Engineer: The target is an Arc-like DNA binding domain-containing protein from Lactobacillaceae, and the binder is an antibody Fv.

Target sequence: MSTKMTTIRFPEDVYEKLKKQAAAKHISINQMVVESVQQFLEESATTNSTMESRLILNQVVKPDKIFADSGLVLVNGIYYRYLTSDNQVIQADTPYLVVEAVGNILTIKPIQK

Starting design: VH: QVQLQESGPGLVKPSETLSLTCTVSGFSHLRYPYHWVRQAPGKGLEWLGVIVHSGRSQYNTPFTSRLTISVDTSKNQFSLKLSSVTAADTAVYYCARELRFAFDHWGQGTLVTVSS VL: EIVLTQSPDFQSVTPKEKVTITCRASQSVKKFLHWYQQKPDQSPKLLIKHKSTLQSGIPSRFSGSGSGTDFTLTINSLEAEDAATYYCQQGFRLPLTFGQGTKLEIK

The two are predicted to dock like this:
């Protein structure tokens, strides 16, 4: 695994809190910071509804990306759980429109002719 | 930090409606999926249903005729109503937040006893 | 509905020993298998999500492995505070389901 080095300046009170918590978990300060940033980045990717909603809302989900047997859809390479807006089962060979995104759950609506 | 708290009557008579509220506080918001899960005394965990802030919900099949889950976004609350209760509905009721398919935050739970 | 079967139902364990708990799903749940710890009179606490991702604040003696239908929770050096009931849960398909639980006691 390649790593990148960078220098970060912490306010002293923040640094002392990091040091205390890292010691309590029996890990280094470096590991504590890396894990905290990893968690933040993961949560931002899954729960940043403003930016992710703009990228997902009004997308058309093709029939081959709707997995009715598992209740999942694949949008932009990411699995989401779906709920249908009409509370009906997925129609065969029918594209769906994403009308709402809440965390890992999308509300989808059939696109009718 | 997210905090979830269940509230409601701890004693409900048979045939009446069990009604609970989950209040979401801390730096969280209702734009996560939230779930109700219950646990009968000495038993395992049973999923009841899910709701999102728009009111879209899905219930576990045995409960579809008796269960209503709703949301009040102005109060940062969602609620559960279970009608026609029996002793079999005696349980600790939890609300839980879903993050990426797992329940990462749980309320403390509230015991509801169904008894005459 | 996907049934999760845990093994064992109960185990009495000496501190510092290794503990293995298994969870078998009736059909594939891919990686969407999660582990919770529940101490008496407490709510469940997420330990591991997506089969192997250890949650923040959970001791490194806990680990998870497996895929598809067969999953394992391992506690490498049991501590007295680990006495609890452990549940697996699948998040793959509605209705969401839990295993029946594994109760660990300290000898």

Analyst: The site spans strands carrying target Leu72, Arg81 and Val102, a loop bearing Asn104, and a neighbouring helix. Numbering is sequential along each chain. All structures and binding effects here are computed, not measured. Each mutant is built on and compared with the reference, the best design so far.

Engineer: Heavy Val52 rests against target Val102, and heavy Glu98 hydrogen-bonds to target Asn104. Does phenylalanine in place of Val52, with arginine in place of Glu98, hurt binding?

Analyst: Yes, it hurts predicted binding, and no reliable pose emerges. Added bulk or the reversed charge could be responsible.

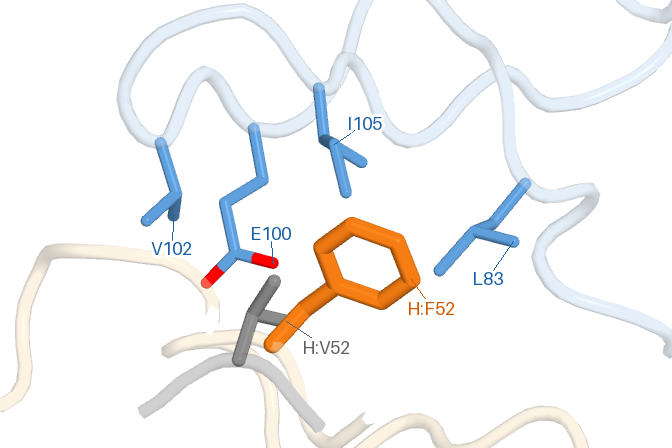
Phenylalanine in place of heavy Val52 near target Val102 and Ile105, with the old side chain gray, the new orange and target residues blue. The close-ups each come from a single predicted structure, whose polar contacts are dashed; the description keeps to bonds found in a majority of the models.

Engineer: Next come glycine in place of heavy Ser54, aspartate in place of heavy Glu98 and isoleucine in place of light Phe32. The originals contact target Glu100, Asn104 and Leu72, respectively. Help, hindrance or neither?

Analyst: A predicted hindrance. Without a dependable pose, the blame cannot be divided among the replacements.

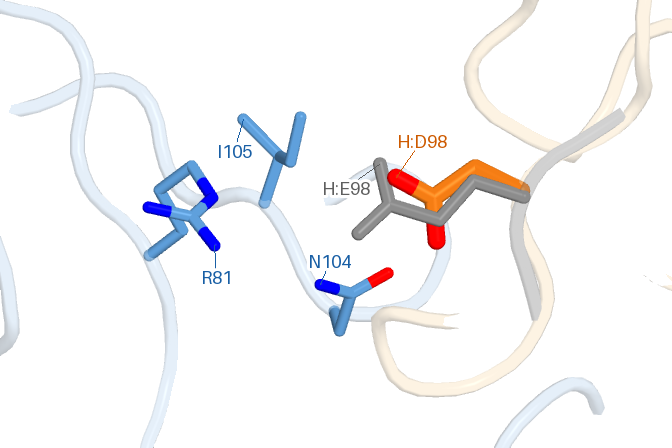
Aspartate in place of heavy Glu98, near target Arg81 and Asn104.

Engineer: Light Leu96 only grazes target Arg81. I need a binder at least as good as the reference. Does tyrosine in place of Leu96 clear that bar?

Analyst: Yes, it is predicted to surpass it, and becomes the reference. Tyrosine lies against Arg81 and hydrogen-bonds to it. Its reach and hydroxyl probably outweigh the packing lost between heavy Phe101 and target Arg81, and between light Arg93 and target Asp69.

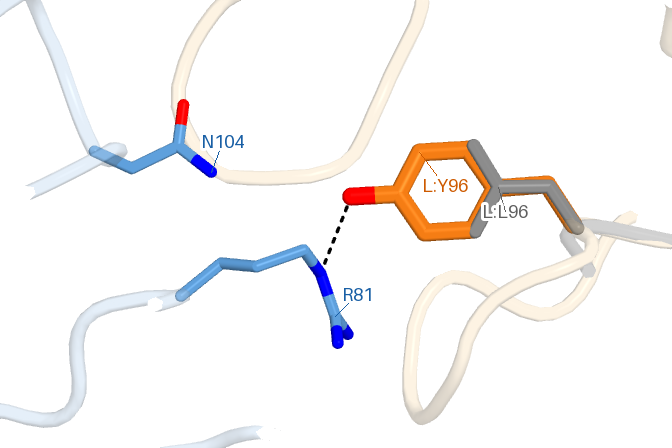
Tyrosine in place of light Leu96, with target Arg81 and Asn104.

Engineer: Heavy Glu98 touches and hydrogen-bonds to target Asn104. Would serine in place of Glu98 raise or lower binding?

Analyst: Lower it sharply, the prediction says. The pose is uncertain, but serine presumably lacks the reach and the carboxylate to engage that asparagine.

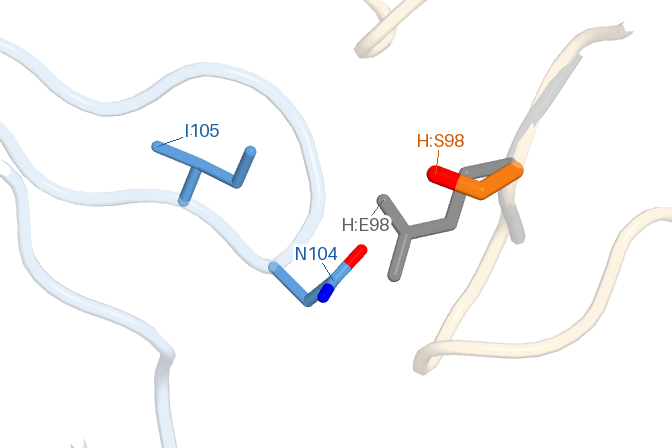
Serine in place of heavy Glu98, with target Asn104 and Ile105.

Engineer: Heavy Val52 meets target Val102 and Ile105, while heavy Arg100 touches target Asn104 and hydrogen-bonds to the Tyr79 backbone. Does tyrosine in place of Val52, with lysine in place of Arg100, make the binder stick better?

Analyst: No, modelled binding is far worse, with no trustworthy pose. The ring may crowd the hydrophobic patch, or lysine may fail to reproduce arginine's bonding.

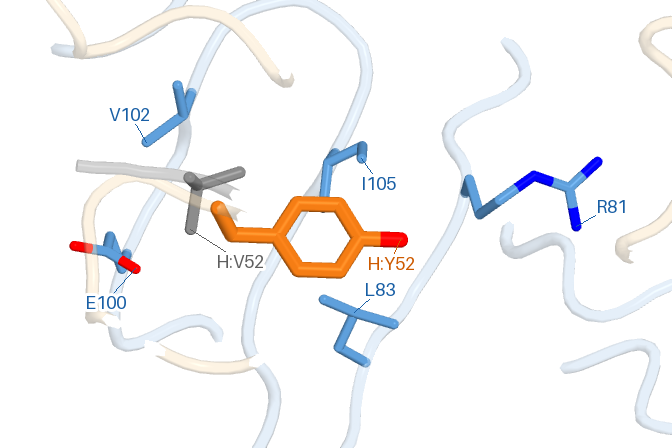
Tyrosine in place of heavy Val52, near target Val102 and Ile105.

Engineer: In the heavy chain, take leucine in place of His29, isoleucine in place of Val52 and alanine in place of Leu99. His29 skims target Gln39 and Glu43, Val52 meets target Val102 and Ile105, and Leu99 touches target Thr47. Would this mutant outcompete the reference?

Analyst: Yes, it is expected to, and all three replacements carry forward. Heavy Ile52 keeps valine's partners, while Leu29 and Ala99 make no lasting contact. Heavy Arg31 and Tyr32 gain hydrogen bonds to the target backbone at Gly103 and Thr46, and heavy Arg56 meets target Leu83. Isoleucine may fill the patch better, but its contribution is not isolated.

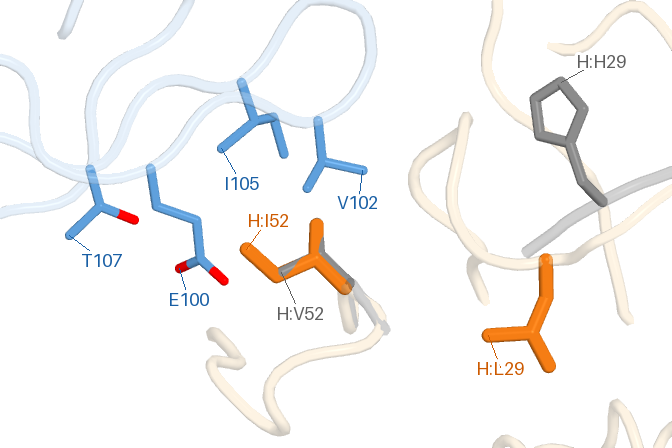
Isoleucine in place of heavy Val52 and leucine in place of heavy His29, with target Val102 and Ile105.

Engineer: Heavy Ser54 hydrogen-bonds to target Glu100, and light Ser52 has no steady partner. Does histidine in place of heavy Ser54, with glutamate in place of light Ser52, hurt binding?

Analyst: Yes, computed binding falls. The antibody sits differently, with heavy His54 against target Tyr79, bonded backbone to backbone, and light Glu52 unengaged. The original pose may need a small residue beside Glu100.

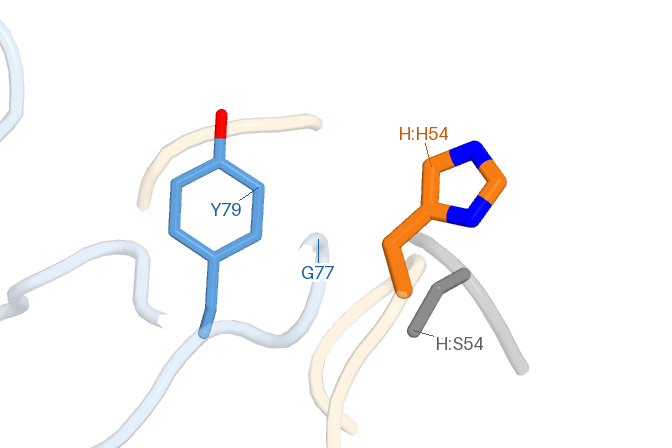
Histidine in place of heavy Ser54, with target Gly77 and Tyr79.

Engineer: Heavy Glu98 bonds to target Asn104, and the backbone of light Gly91 to target Arg81. What is your verdict on aspartate in place of Glu98 plus threonine in place of Gly91?

Analyst: A large predicted help, making this the reference. Both hydrogen bonds persist, while heavy Tyr32 loses its bond to target Thr46 and light Lys31 its salt bridge to target Glu42. The contacts do not explain the gain. A shorter acid or a less flexible loop might cost less to immobilize, though aspartate also appeared in an earlier losing combination.

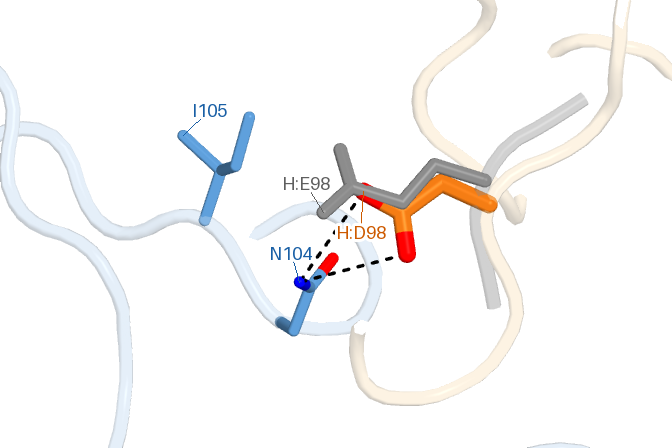
Aspartate in place of heavy Glu98, with target Asn104 and Ile105.

Engineer: Light Phe92 covers target Ser70 and Leu72, and its backbone bonds to target Arg81, which light Leu94 also touches. Is a mutant with tyrosine in place of Phe92 and tryptophan in place of Leu94 at least as good as the reference?

Analyst: Yes, it roughly matches it in the predictions, so the reference stays. The contacts are unchanged, suggesting that the extra bulk fits but adds little.

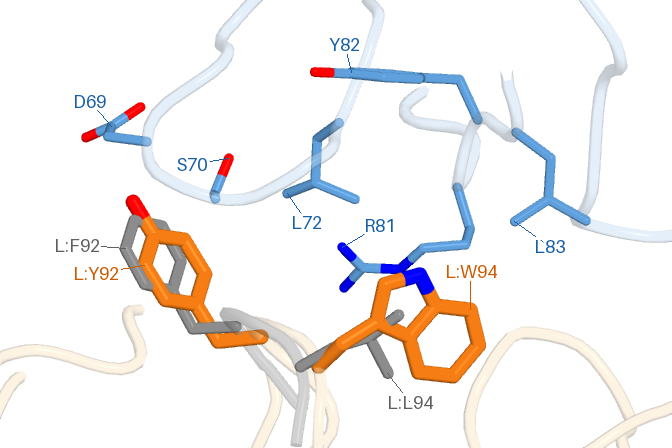
Tyrosine in place of light Phe92 and tryptophan in place of light Leu94, with target Ser70, Leu72 and Arg81.

Engineer: Heavy Arg56 lies along target Leu83 and Thr107, hydrogen-bonds to the latter and forms a salt bridge with target Glu100. Would glutamine in place of Arg56 raise or lower binding?

Analyst: It is expected to lower it greatly. No convincing pose remains, but a shorter, neutral side chain cannot form that salt bridge, which likely matters.

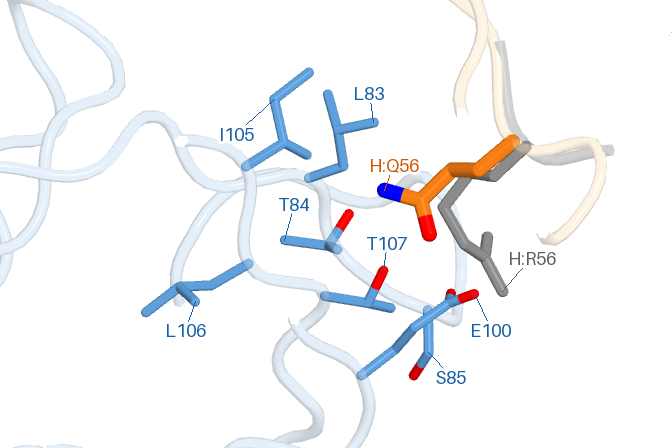
Glutamine in place of heavy Arg56, near target Leu83, Glu100 and Thr107.

Engineer: Light Ser52 lacks a stable contact, and light Thr91 bonds through its backbone to target Arg81. Does tryptophan in place of Ser52, with glutamate in place of Thr91, improve the grip?

Analyst: No, predicted binding is much worse. Tryptophan reaches target Lys25, Ile27 and Glu35, glutamate keeps the backbone bond, and heavy Arg31 gains one to target Thr46. However, heavy Asp98 loses target Asn104, so the peripheral gains may not repay a disturbed centre.

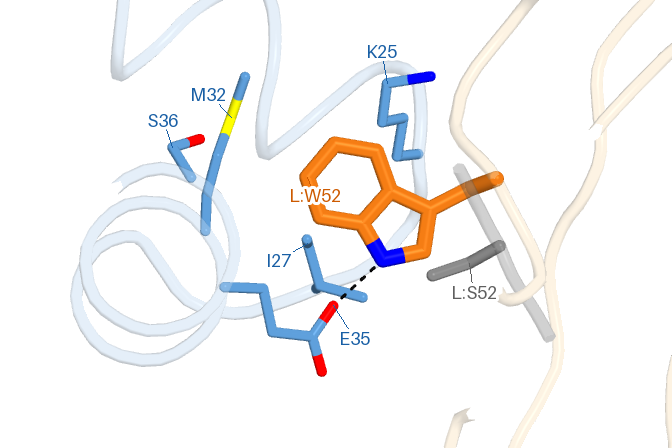
Tryptophan in place of light Ser52, with target Lys25, Ile27 and Glu35.

Engineer: Consider aspartate in place of heavy Arg100, tyrosine in place of light Phe92 and tryptophan in place of light Tyr96. On the target, the arginine holds Tyr79 and Asn104, the phenylalanine Ser70, Leu72 and Arg81, and the original tyrosine Arg81. Would this mutant outcompete the reference?

Analyst: No, it is predicted to lose heavily. Aspartate only brushes Asn104, and tryptophan scarcely meets Arg81. Heavy Asp98 loses its hydrogen bond, although light Arg93 gains a salt bridge to target Asp69. Light Tyr92 keeps its contacts and was tolerated before, so the other replacements are likelier causes.

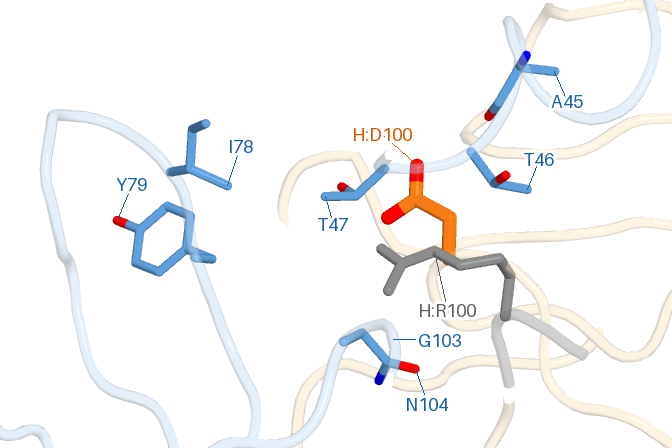
Aspartate in place of heavy Arg100, near target Tyr79 and Asn104.

Engineer: Heavy Arg56 spans target Leu83, Glu100 and Thr107. Does histidine in place of Arg56 hurt binding?

Analyst: Yes, modelled binding suffers badly. Histidine hydrogen-bonds to Glu100 and Thr107 but lacks the salt bridge and the Leu83 contact. Hydrogen bonds apparently cannot substitute for arginine's charge and length.

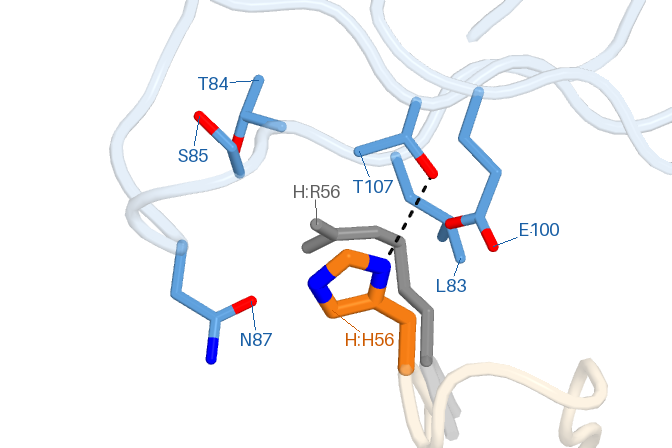
Histidine in place of heavy Arg56, with target Leu83, Glu100 and Thr107.

Engineer: In the light chain, take tyrosine in place of Lys49, aspartate in place of Thr53 and aspartate in place of Tyr96. Framework Lys49 has no regular partner, Thr53 grazes target Gln39, and Tyr96 holds target Arg81. Help, hindrance or neither?

Analyst: A major predicted hindrance, with no settled pose. Losing the ring against Arg81 is a plausible cause, despite aspartate's complementary charge, but the other replacements may contribute.

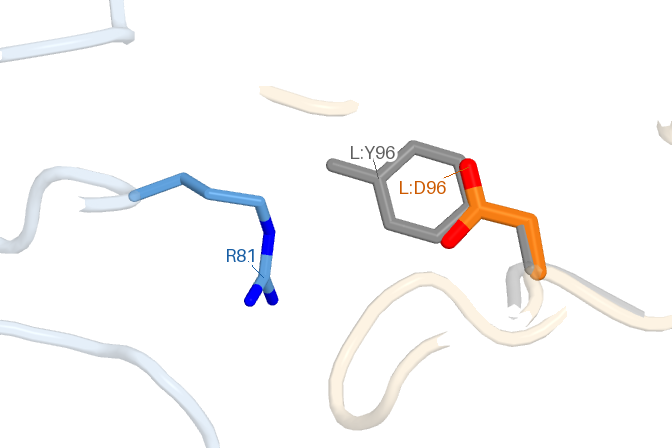
Aspartate in place of light Tyr96, with target Arg81.

Engineer: Light Phe32 sits against target Leu72 and Tyr79. Does leucine in place of Phe32 at least match the reference?

Analyst: No, computed binding falls far short. Leucine makes no persistent target contact, suggesting that hydrophobicity is insufficient without the ring's reach and flat face.

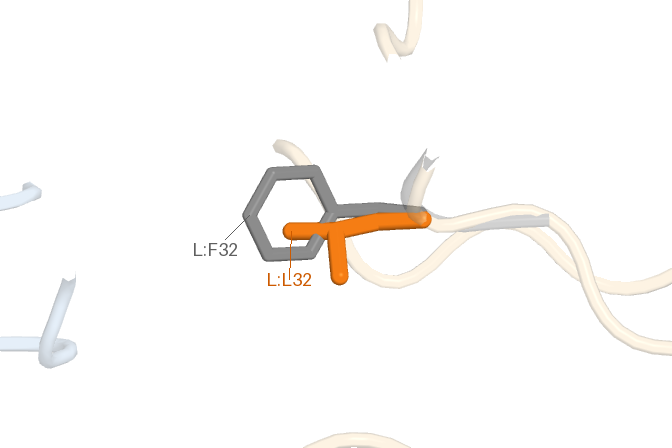
Leucine in place of light Phe32.

Engineer: Heavy Asp98 bonds to target Asn104, and heavy Arg100 touches that residue and bonds to the target's Tyr79 backbone. Would phenylalanine in place of Asp98, with serine in place of Arg100, raise or lower binding?

Analyst: Lower it steeply, by prediction. The pose is unresolved, but removing both polar anchors from this loop probably releases its hold around Asn104.

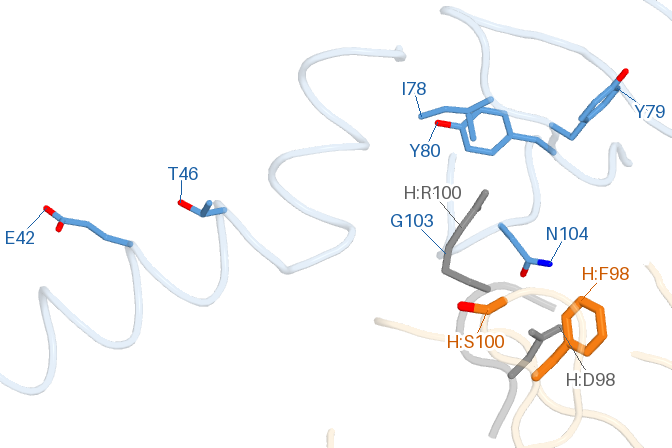
Serine in place of heavy Arg100 and phenylalanine in place of heavy Asp98, with target Tyr79 and Asn104.

Engineer: Heavy Phe101 nestles among target Leu72, Tyr79, Tyr80, Arg81 and Asn104. Does methionine in place of Phe101 make the binder stick better?

Analyst: No, expected binding is far worse. Methionine keeps those partners except Tyr79, but heavy Asp98 loses its bond to Asn104, and heavy Arg56 loses its target Leu83 contact and Thr107 bond. The rigid ring may brace the wider interface.

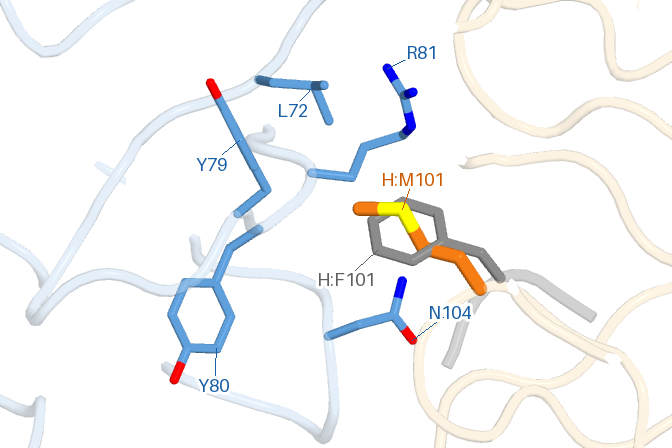
Methionine in place of heavy Phe101, among target Leu72, Tyr79, Tyr80, Arg81 and Asn104.

Engineer: Which design is best overall?

Analyst: The one carrying heavy Leu29, Ile52, Asp98 and Ala99 with light Thr91 and Tyr96. It is predicted to bind far better than the start, with a confidently modelled interface.

Final sequence: VH: QVQLQESGPGLVKPSETLSLTCTVSGFSLLRYPYHWVRQAPGKGLEWLGVIIHSGRSQYNTPFTSRLTISVDTSKNQFSLKLSSVTAADTAVYYCARDARFAFDHWGQGTLVTVSS VL: EIVLTQSPDFQSVTPKEKVTITCRASQSVKKFLHWYQQKPDQSPKLLIKHKSTLQSGIPSRFSGSGSGTDFTLTINSLEAEDAATYYCQQTFRLPYTFGQGTKLEIK

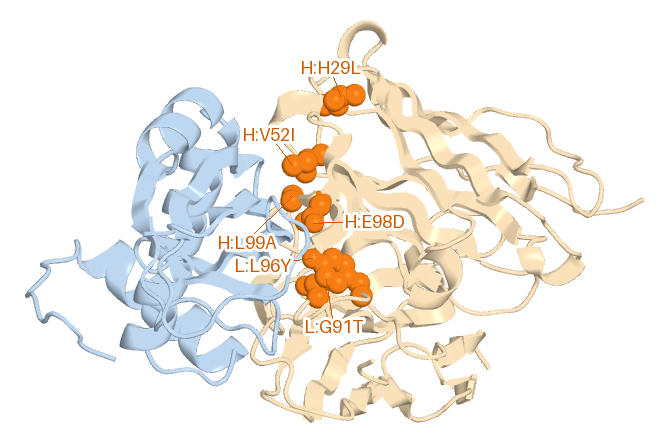
The whole final complex, with the target pale blue, the binder pale orange and side chains that differ from the start as orange spheres.

Engineer: What does this target want from a binder?

Analyst: The predictions favor aromatic rings at heavy 101 and light 32 against target Leu72 and Tyr79, and tyrosine at light 96 to both cover and hydrogen-bond target Arg81. They favor arginine at heavy 56 for target Glu100, and an acid at heavy 98 for target Asn104.

With less certainty, because the replacements came in groups, they favor aspartate as that acid alongside threonine at light 91, a branched aliphatic residue at heavy 52 for target Val102 and Ile105, serine at heavy 54 and arginine at heavy 100. Light 92 and 94 appear to tolerate larger side chains.

They argue against trading the key rings for aliphatic side chains, neutralizing heavy 56 or 98, and probably putting aromatics at heavy 52 or gaining edge contacts at the expense of the bond to target Asn104.